# Minibinder design against a Chloroflexota thioredoxin family protein

The target is a thioredoxin family protein from a Chloroflexota bacterium.

Target sequence: MRVELLWSAGCPHAREARALVDEVARALRLSPRVAEIAVEDEAAGRRLCFPGSPTIRVDGVDVEPGWEPCSDCTPRCRVYSTPAGLSGLPERGWVERALRSAAP

Starting minibinder: GKKKVKLKFGNRVVEAIEEDGKYYFEFDNKSLPFELPSESKHSLYLKSKDKDYPYRFRFEIISR

This is the structural model for those sequences.
């Protein structure tokens, strides 16, 4: 399986998002291919359909339940609506579900 | 008192609080202050002012 981690330069959550992917993959005994992709400008954001930093995709599918394509896709902080409130990181359970679903 | 304001981040609608002419957005368990620009009708950039949040938010205010 392939995991894409997209971020904007200086995003405070980029390292945390990578750690979350690594921790969940380790707990599931999976070894995903992780591609870290820096989204540097508006053109890259539009080309990659980037809804904000950080974004995690598993086999091209965003881990957030009910995600929708962004309309402006410019580099910015992503806002996740989690059960605990608004957050700069996706829920661990969403990442876990995505990795489990992509595993053989 | 406190009033709820709806903000649109891309396709997401979230709530912020207006109190005494100042606006607050709850994010990562923090209350982040922001100001409306004088020209505001559509989109605002809410920039983090400190080093803990060096990236900016982009949103629209859709109600007050």

All structures and shifts in binding described here were computed, and none was measured.

## Step 1: p.Phe57Leu

With p.Phe57Leu, the modelled interaction got weaker. In the starting design, binder Phe57 on strand 6 rested against target Cys77 and Val79, whereas the leucine variant could not be placed reliably on the target. Leucine is also hydrophobic, but it may lack the reach and flat face needed to cover this patch. The starting design remained the current lead.

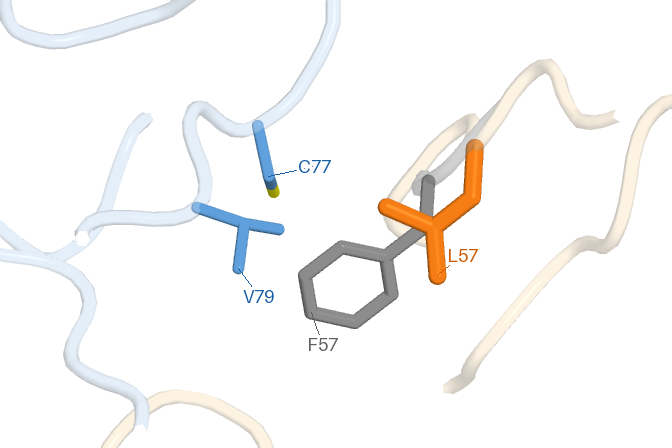
The p.Phe57Leu variant laid onto the earlier pose near target Cys77 and Val79, with the old side chain gray, the new one orange and target residues blue. Dashes in these pictures mark polar contacts in a single prediction; the discussion ignores those that don't recur across predictions.

## Step 2: p.Phe25Ile, p.Glu26Asp, p.Phe57Tyr

Combining p.Phe25Ile, p.Glu26Asp and p.Phe57Tyr weakened the modelled interaction. On binder strand 3, Phe25 had leaned on target Leu86 and Glu26 had only grazed it. No dependable pose emerged for the variant. Tyrosine at binder position 57 could have brought a hydroxyl into nonpolar surroundings near target Val79, but the changes cannot be judged separately. None was kept.

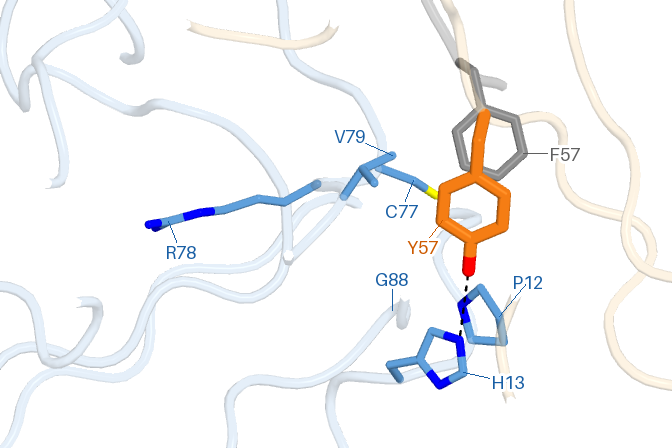
Binder change p.Phe57Tyr with target Pro12, His13, Cys77, Arg78, Val79 and Gly88.

## Step 3: p.Phe25Leu, p.Phe27Leu, p.Asp52Gln

The modelled interaction held about level under p.Phe25Leu, p.Phe27Leu and p.Asp52Gln. On strand 3, binder Leu25 fell out of regular contact with target Leu86, while Leu27 retained the phenylalanine's contacts with target Val79, Leu86 and Ser87 but missed Gly88. Binder loop position 52 had no lasting contact in either form.

The binder also moved. Its Pro54 gained packing and a backbone hydrogen bond with target Cys77, and its Tyr55 reached Val79. In exchange, binder Asp28 lost its hydrogen bond to target His13, Phe57 left Cys77, and Arg58 lost its salt bridge to Asp72. Gains and losses may have cancelled, and the current lead was unchanged.

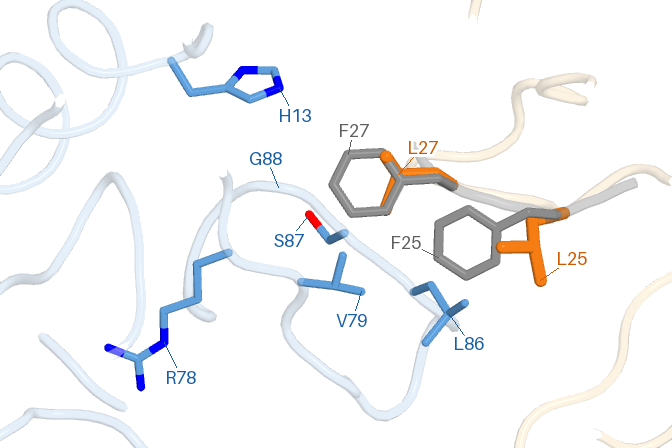
Binder changes p.Phe27Leu and p.Phe25Leu with target residues including Val79, Leu86, Ser87 and Gly88.

## Step 4: p.Asp52Leu

A weaker modelled interaction followed p.Asp52Leu. Binder Asp52 had made no persistent contact, yet the variant's placement became uncertain, so the contacts do not explain the result. A hydrophobic residue may simply suit this loop less well than a polar one. The change was dropped.

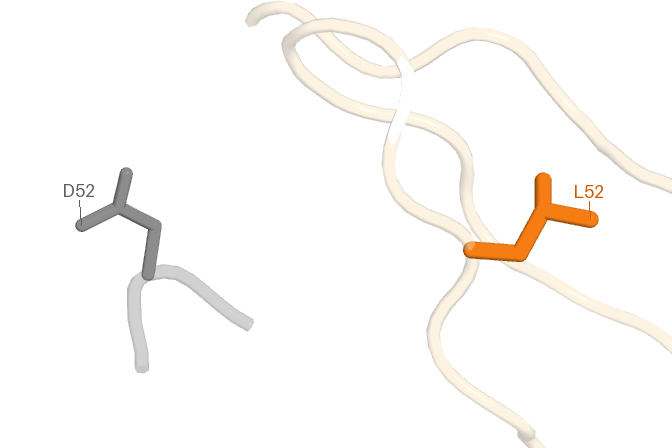
The p.Asp52Leu variant laid onto the earlier pose, with no target residue near enough to draw.

## Step 5: p.Gly10Lys, p.Tyr23Phe, p.Phe59Leu

Together, p.Gly10Lys, p.Tyr23Phe and p.Phe59Leu made the modelled interaction stronger. Binder Gly10, in a loop, had made no regular contact. Lysine there formed a salt bridge with target Glu64 and a hydrogen bond to the Val79 backbone, although it also came near the like charge of target Arg78. Binder positions 23 (strand 3) and 59 (strand 6) had no lasting contact before or after.

The pose shifted. Binder Arg12 gave up its salt bridge with Glu64 and instead hydrogen-bonded to target Ser81 and the Thr82 backbone. Binder Phe9 reached target Leu86 as Val14 left it, and binder Arg56 lost its backbone hydrogen bond with Cys77. The lysine was a plausible contributor, though this step did not isolate it. All three changes entered the current lead.

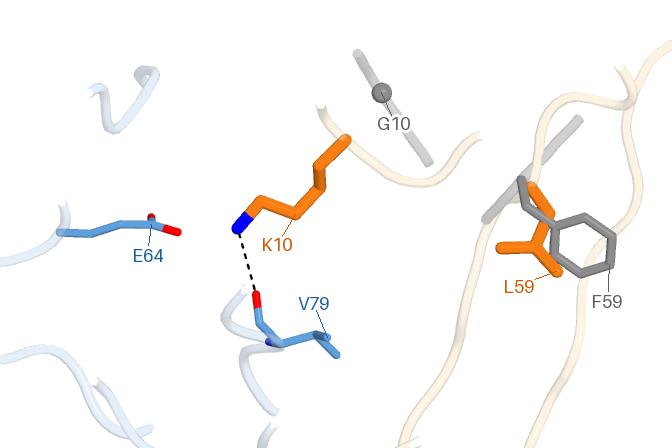
Binder changes p.Gly10Lys and p.Phe59Leu, with the old binder laid onto the new pose and target Glu64 and Val79 drawn.

## Step 6: p.Lys10Arg, p.Asp52Asn, p.Pro54Tyr

The modelled interaction became much weaker with p.Lys10Arg, p.Asp52Asn and p.Pro54Tyr. Before, binder Lys10 had linked target Glu64 and Val79, binder Asp52 had skimmed target Gly10 and Pro12, and binder Pro54 had sat against target Gly10 and Cys77. The variant had no trustworthy pose. Arginine keeps the charge but has a broader tip, and tyrosine removes proline's restraint on the loop, so either might have hurt. The set was discarded.

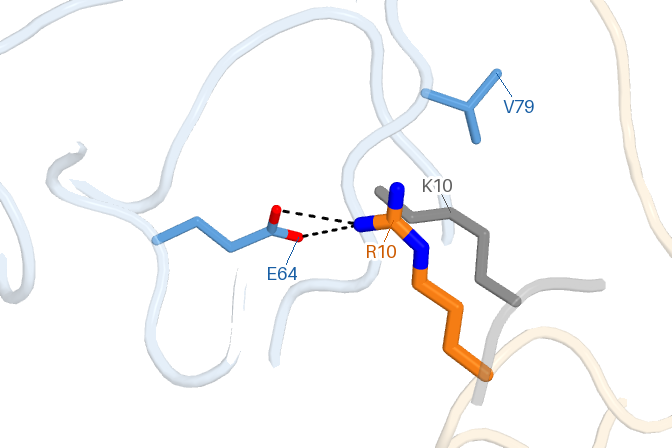
Binder change p.Lys10Arg with target Glu64 and Val79.

## Step 7: p.Lys10Ser

On its own, p.Lys10Ser weakened the modelled interaction sharply. The variant could not be docked with any certainty. Serine is uncharged and too short to reproduce lysine's links to target Glu64 and the Val79 backbone, which suggests that these were worth more than any repulsion from target Arg78. Lys10 stayed in the binder.

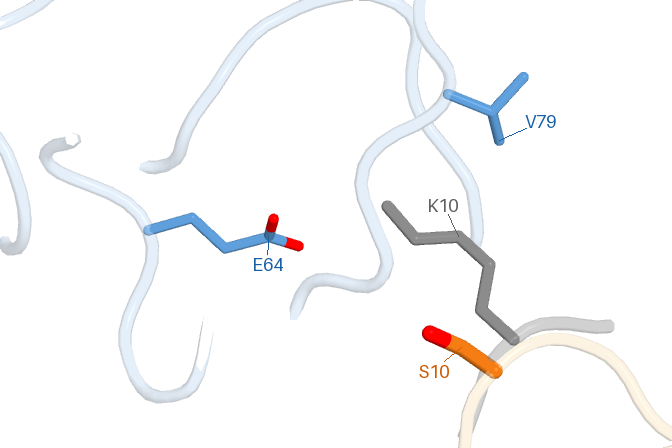
The p.Lys10Ser variant laid onto the earlier pose near target Glu64 and Val79.

## Step 8: p.Pro54Met

The change p.Pro54Met left the modelled interaction far weaker. Binder Pro54 had nestled against target Gly10 and Cys77, and with methionine the complex was poorly defined. The compact proline ring probably both fitted this spot and held the loop in shape, a reading consistent with the tyrosine in step 6. Proline was retained.

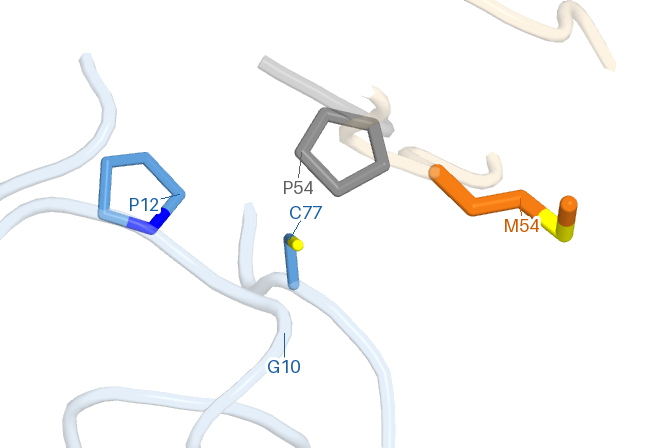
Binder change p.Pro54Met with target Gly10, Pro12 and Cys77.

## Step 9: p.Asn11Asp, p.Tyr53Lys, p.Tyr55Ser

With the loop changes p.Asn11Asp, p.Tyr53Lys and p.Tyr55Ser, the modelled interaction got much weaker. Binder Asn11 had no regular partner, but Tyr53 had lain against target Pro12, and Tyr55 against Pro12, Cys77 and Val79. No convincing pose remained. Removing both rings plausibly uncovered this nonpolar surface, although the share of each change was unknown. The current lead stood.

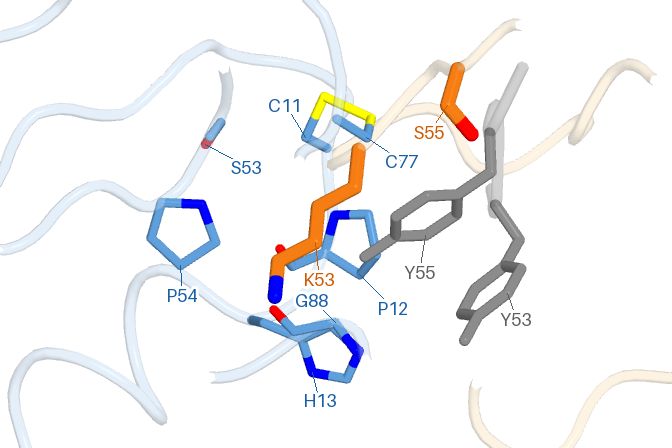
Binder changes p.Tyr55Ser and p.Tyr53Lys laid onto the earlier pose, with target residues including Pro12, His13, Cys77 and Gly88.

## Step 10: p.Phe27Leu

Made alone, p.Phe27Leu greatly weakened the modelled interaction. Binder Phe27 had spanned target Val79, Leu86, Ser87 and Gly88, and the variant had no reliable placement. The same leucine had been tolerated in step 3, with other changes and a different pose. The need for the larger ring therefore seemed to depend on context, and Phe27 was kept.

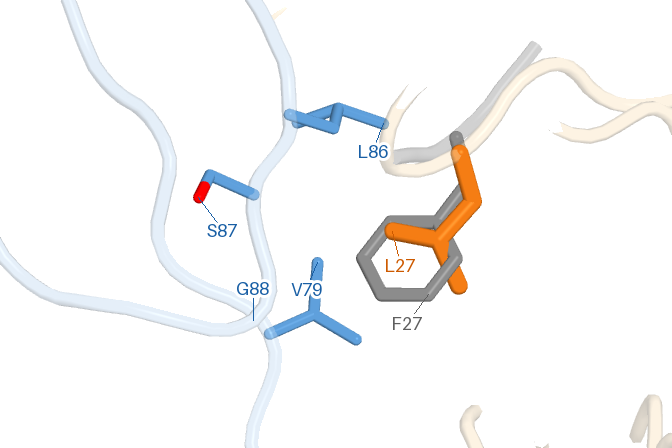
Binder change p.Phe27Leu with target Val79, Leu86, Ser87 and Gly88.

## Step 11: p.Asp28Gln

The modelled interaction was far weaker after p.Asp28Gln. From its loop, binder Asp28 had hydrogen-bonded to target His13 and the Gly88 backbone, while its own backbone paired with that of target Leu86. The variant's position was unresolved. Glutamine is longer and neutral, and probably could not match this close polar fit. The change was not adopted.

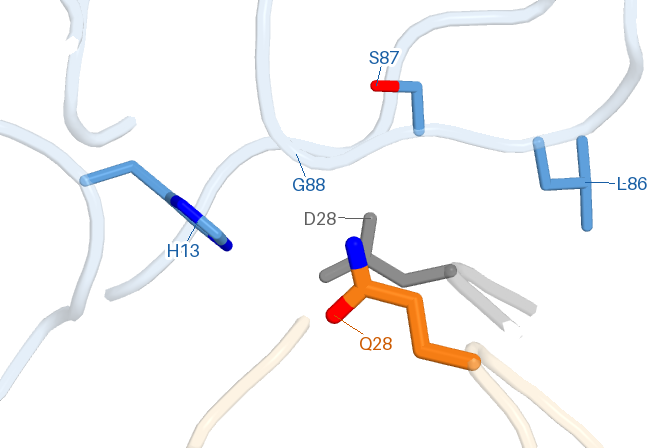
Binder change p.Asp28Gln with target His13, Leu86, Ser87 and Gly88.

## Step 12: p.Arg56Glu

Reversing a charge with p.Arg56Glu made the modelled interaction much stronger. On strand 6, binder Arg56 had sat near target Arg76, positive against positive. Glutamate only brushed target Val79 and formed no salt bridge, while binder Asp28 gained a hydrogen bond to target Ser87. Relief of repulsion was the likeliest explanation, perhaps helped by longer-range attraction. This variant became the current lead.

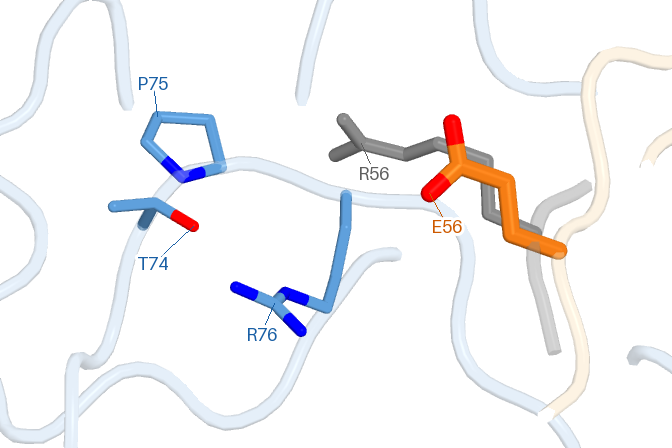
Binder change p.Arg56Glu with target Thr74, Pro75 and Arg76.

## Step 13: p.Phe25Leu

The single change p.Phe25Leu strengthened the modelled interaction. Binder Phe25 had pressed on target Leu86, which leucine met only lightly. However, binder Val14 regained Leu86, and Phe9 and Lys10 settled against target Ser81. Binder Asp28 lost its bond to target His13, and Tyr53 left Pro12.

The smaller side chain may have let its neighbours seat better. Any such benefit had not shown in steps 2 and 3, where smaller residues here came with other changes. Leu25 joined the current lead.

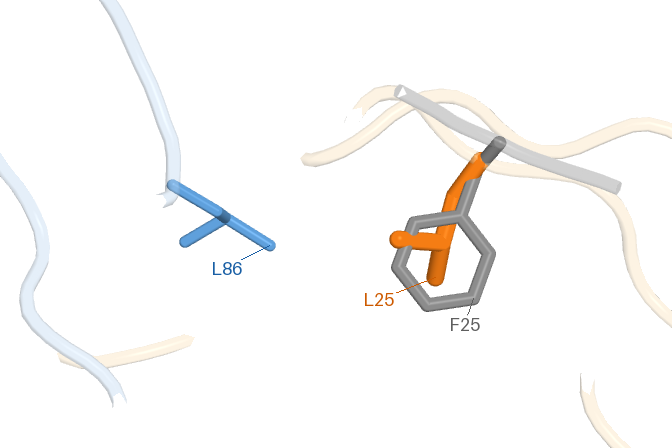
Binder change p.Phe25Leu with target Leu86.

## Step 14: p.Arg12Gln

With p.Arg12Gln, the modelled interaction was essentially unchanged. On strand 2, glutamine preserved arginine's hydrogen bond to target Ser81 and its contact with Gly85, but lost the bond to the Thr82 backbone and the packing against Leu86. A neutral polar side chain apparently sufficed. The current lead kept Arg12.

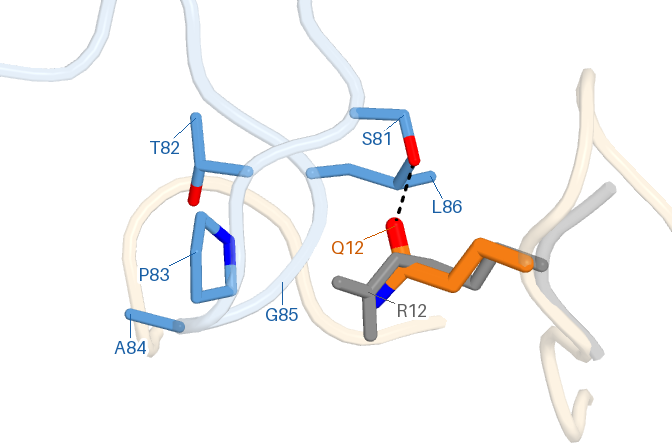
Binder change p.Arg12Gln with the target loop from Ser81 to Leu86.

## Step 15: p.Asn11Asp

Little happened to the modelled interaction with p.Asn11Asp. Neither residue at this binder loop position engaged the target consistently, though the neighbouring Lys10 stopped resting on target Ser81. This suggested that the other changes had driven the loss in step 9. Asn11 remained.

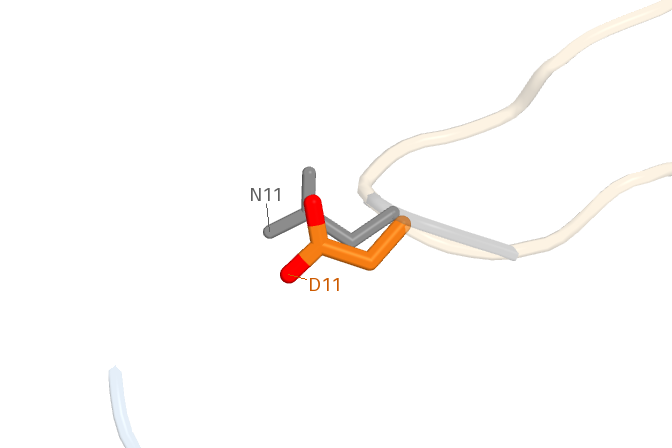
Binder change p.Asn11Asp, with no target residue close enough to appear.

## Step 16: p.Asn11Asp, p.Asn29Gly, p.Tyr53Lys

A much weaker modelled interaction resulted from p.Asn11Asp, p.Asn29Gly and p.Tyr53Lys. Binder position 11 still had no partner, and Gly29 lost asparagine's faint touch on target Ala84. Binder Tyr53 had by now no regular contact, whereas Lys53 lay against target Ser8, Cys11, Pro75 and Arg76 and hydrogen-bonded to the backbone at Ala9 and Gly10. Binder Leu25 replaced Val14 on target Leu86, Lys10 left Ser81, and Pro54 left Pro12.

The added contacts thus brought no predicted benefit overall. Partly burying a positive charge near target Arg76 may have been costly, or glycine may have loosened the loop beside binder Asp28. Since p.Asn11Asp alone had been neutral, those changes were the likelier causes. None was carried forward.

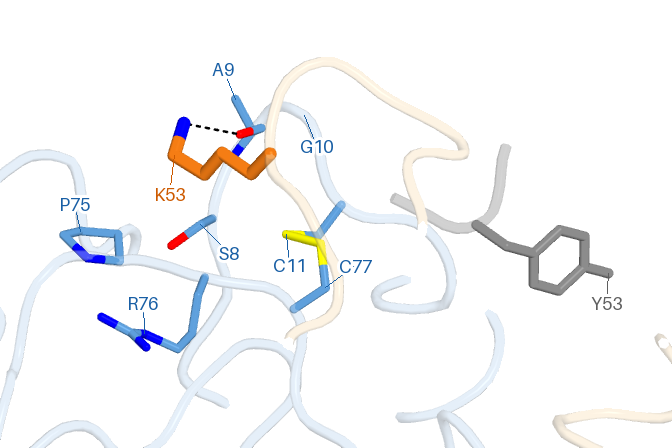
Binder change p.Tyr53Lys, with the old binder laid onto the new pose and target residues including Ser8, Ala9, Gly10, Cys11 and Arg76.

## Step 17: p.Asn11Asp, p.Lys47Gln, p.Phe57Met

Under p.Asn11Asp, p.Lys47Gln and p.Phe57Met, the modelled interaction weakened greatly. Binder positions 11 and 47 (strand 5) made no lasting contact before or after. Binder Phe57 had covered target Val79 and Leu86, but methionine reached only Val79. Binder Arg12 also rearranged, trading its earlier hydrogen bonds and its contact with target Gly85 for a bond to the Ser81 backbone and packing on Ser81 and Thr82. Loss of the ring would fit step 1, although an effect of p.Lys47Gln could not be excluded. The current lead was retained.

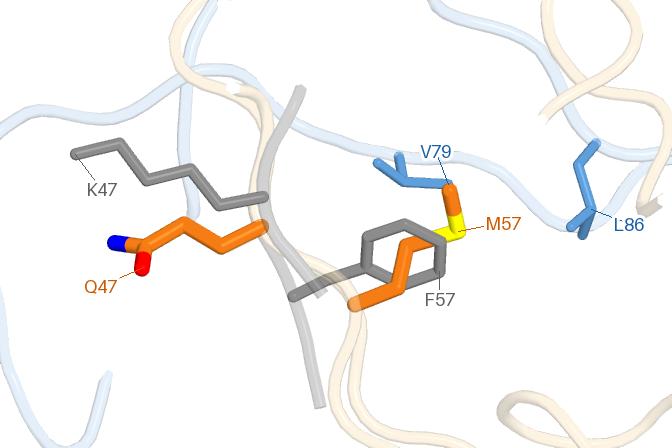
Binder changes p.Phe57Met and p.Lys47Gln, with target Val79 and Leu86 drawn.

## The resulting design

The best design was the lead from step 13, carrying p.Gly10Lys, p.Tyr23Phe, p.Phe25Leu, p.Arg56Glu and p.Phe59Leu. Its modelled interaction was much stronger than that of the start, and its interface was predicted with confidence.

Final minibinder: GKKKVKLKFKNRVVEAIEEDGKFYLEFDNKSLPFELPSESKHSLYLKSKDKDYPYEFRLEIISR

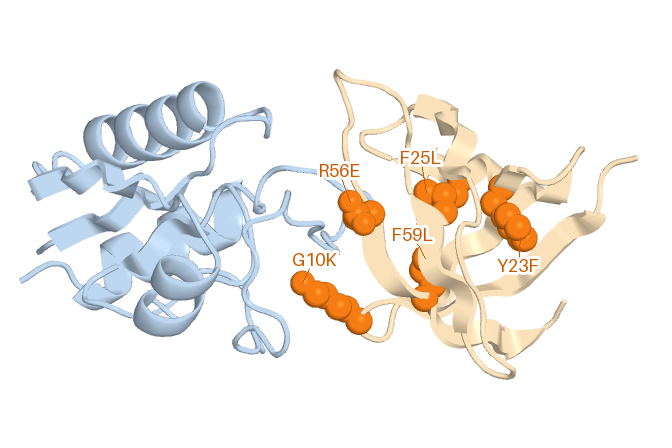
The final complex, with the target pale blue, the binder pale orange and side chains that differ from the start as orange spheres.

## What the target wants from a binder

The predictions favor hydrophobic cover for target Val79 and Leu86, supplied by binder Phe9, Phe27 and Phe57, with Val14 adding to Leu86. Phenylalanine was preferred at positions 27 and 57 in the final pose, while the smaller leucine suited position 25. Binder Pro54 and Tyr55 covered target Pro12 and Cys77, with Tyr55 also hydrogen-bonding to His13. The predictions support keeping this rigid, aromatic loop, although Tyr55 was never changed alone.

Among polar residues, they favor lysine at binder position 10 to reach target Glu64 and the Val79 backbone, the short aspartate at 28 against the target's Leu86–Ser87 stretch, and glutamate at 56 in place of a positive charge near target Arg76. Binder position 12 accepted arginine or glutamine against target Ser81, and position 11 accepted asparagine or aspartate.

The predictions argue against shortening binder Lys10, lengthening Asp28, replacing Pro54, giving up the ring at 27 or 57, or putting leucine at 52. Lysine at binder position 53 also looks risky, though it was only tried alongside other changes.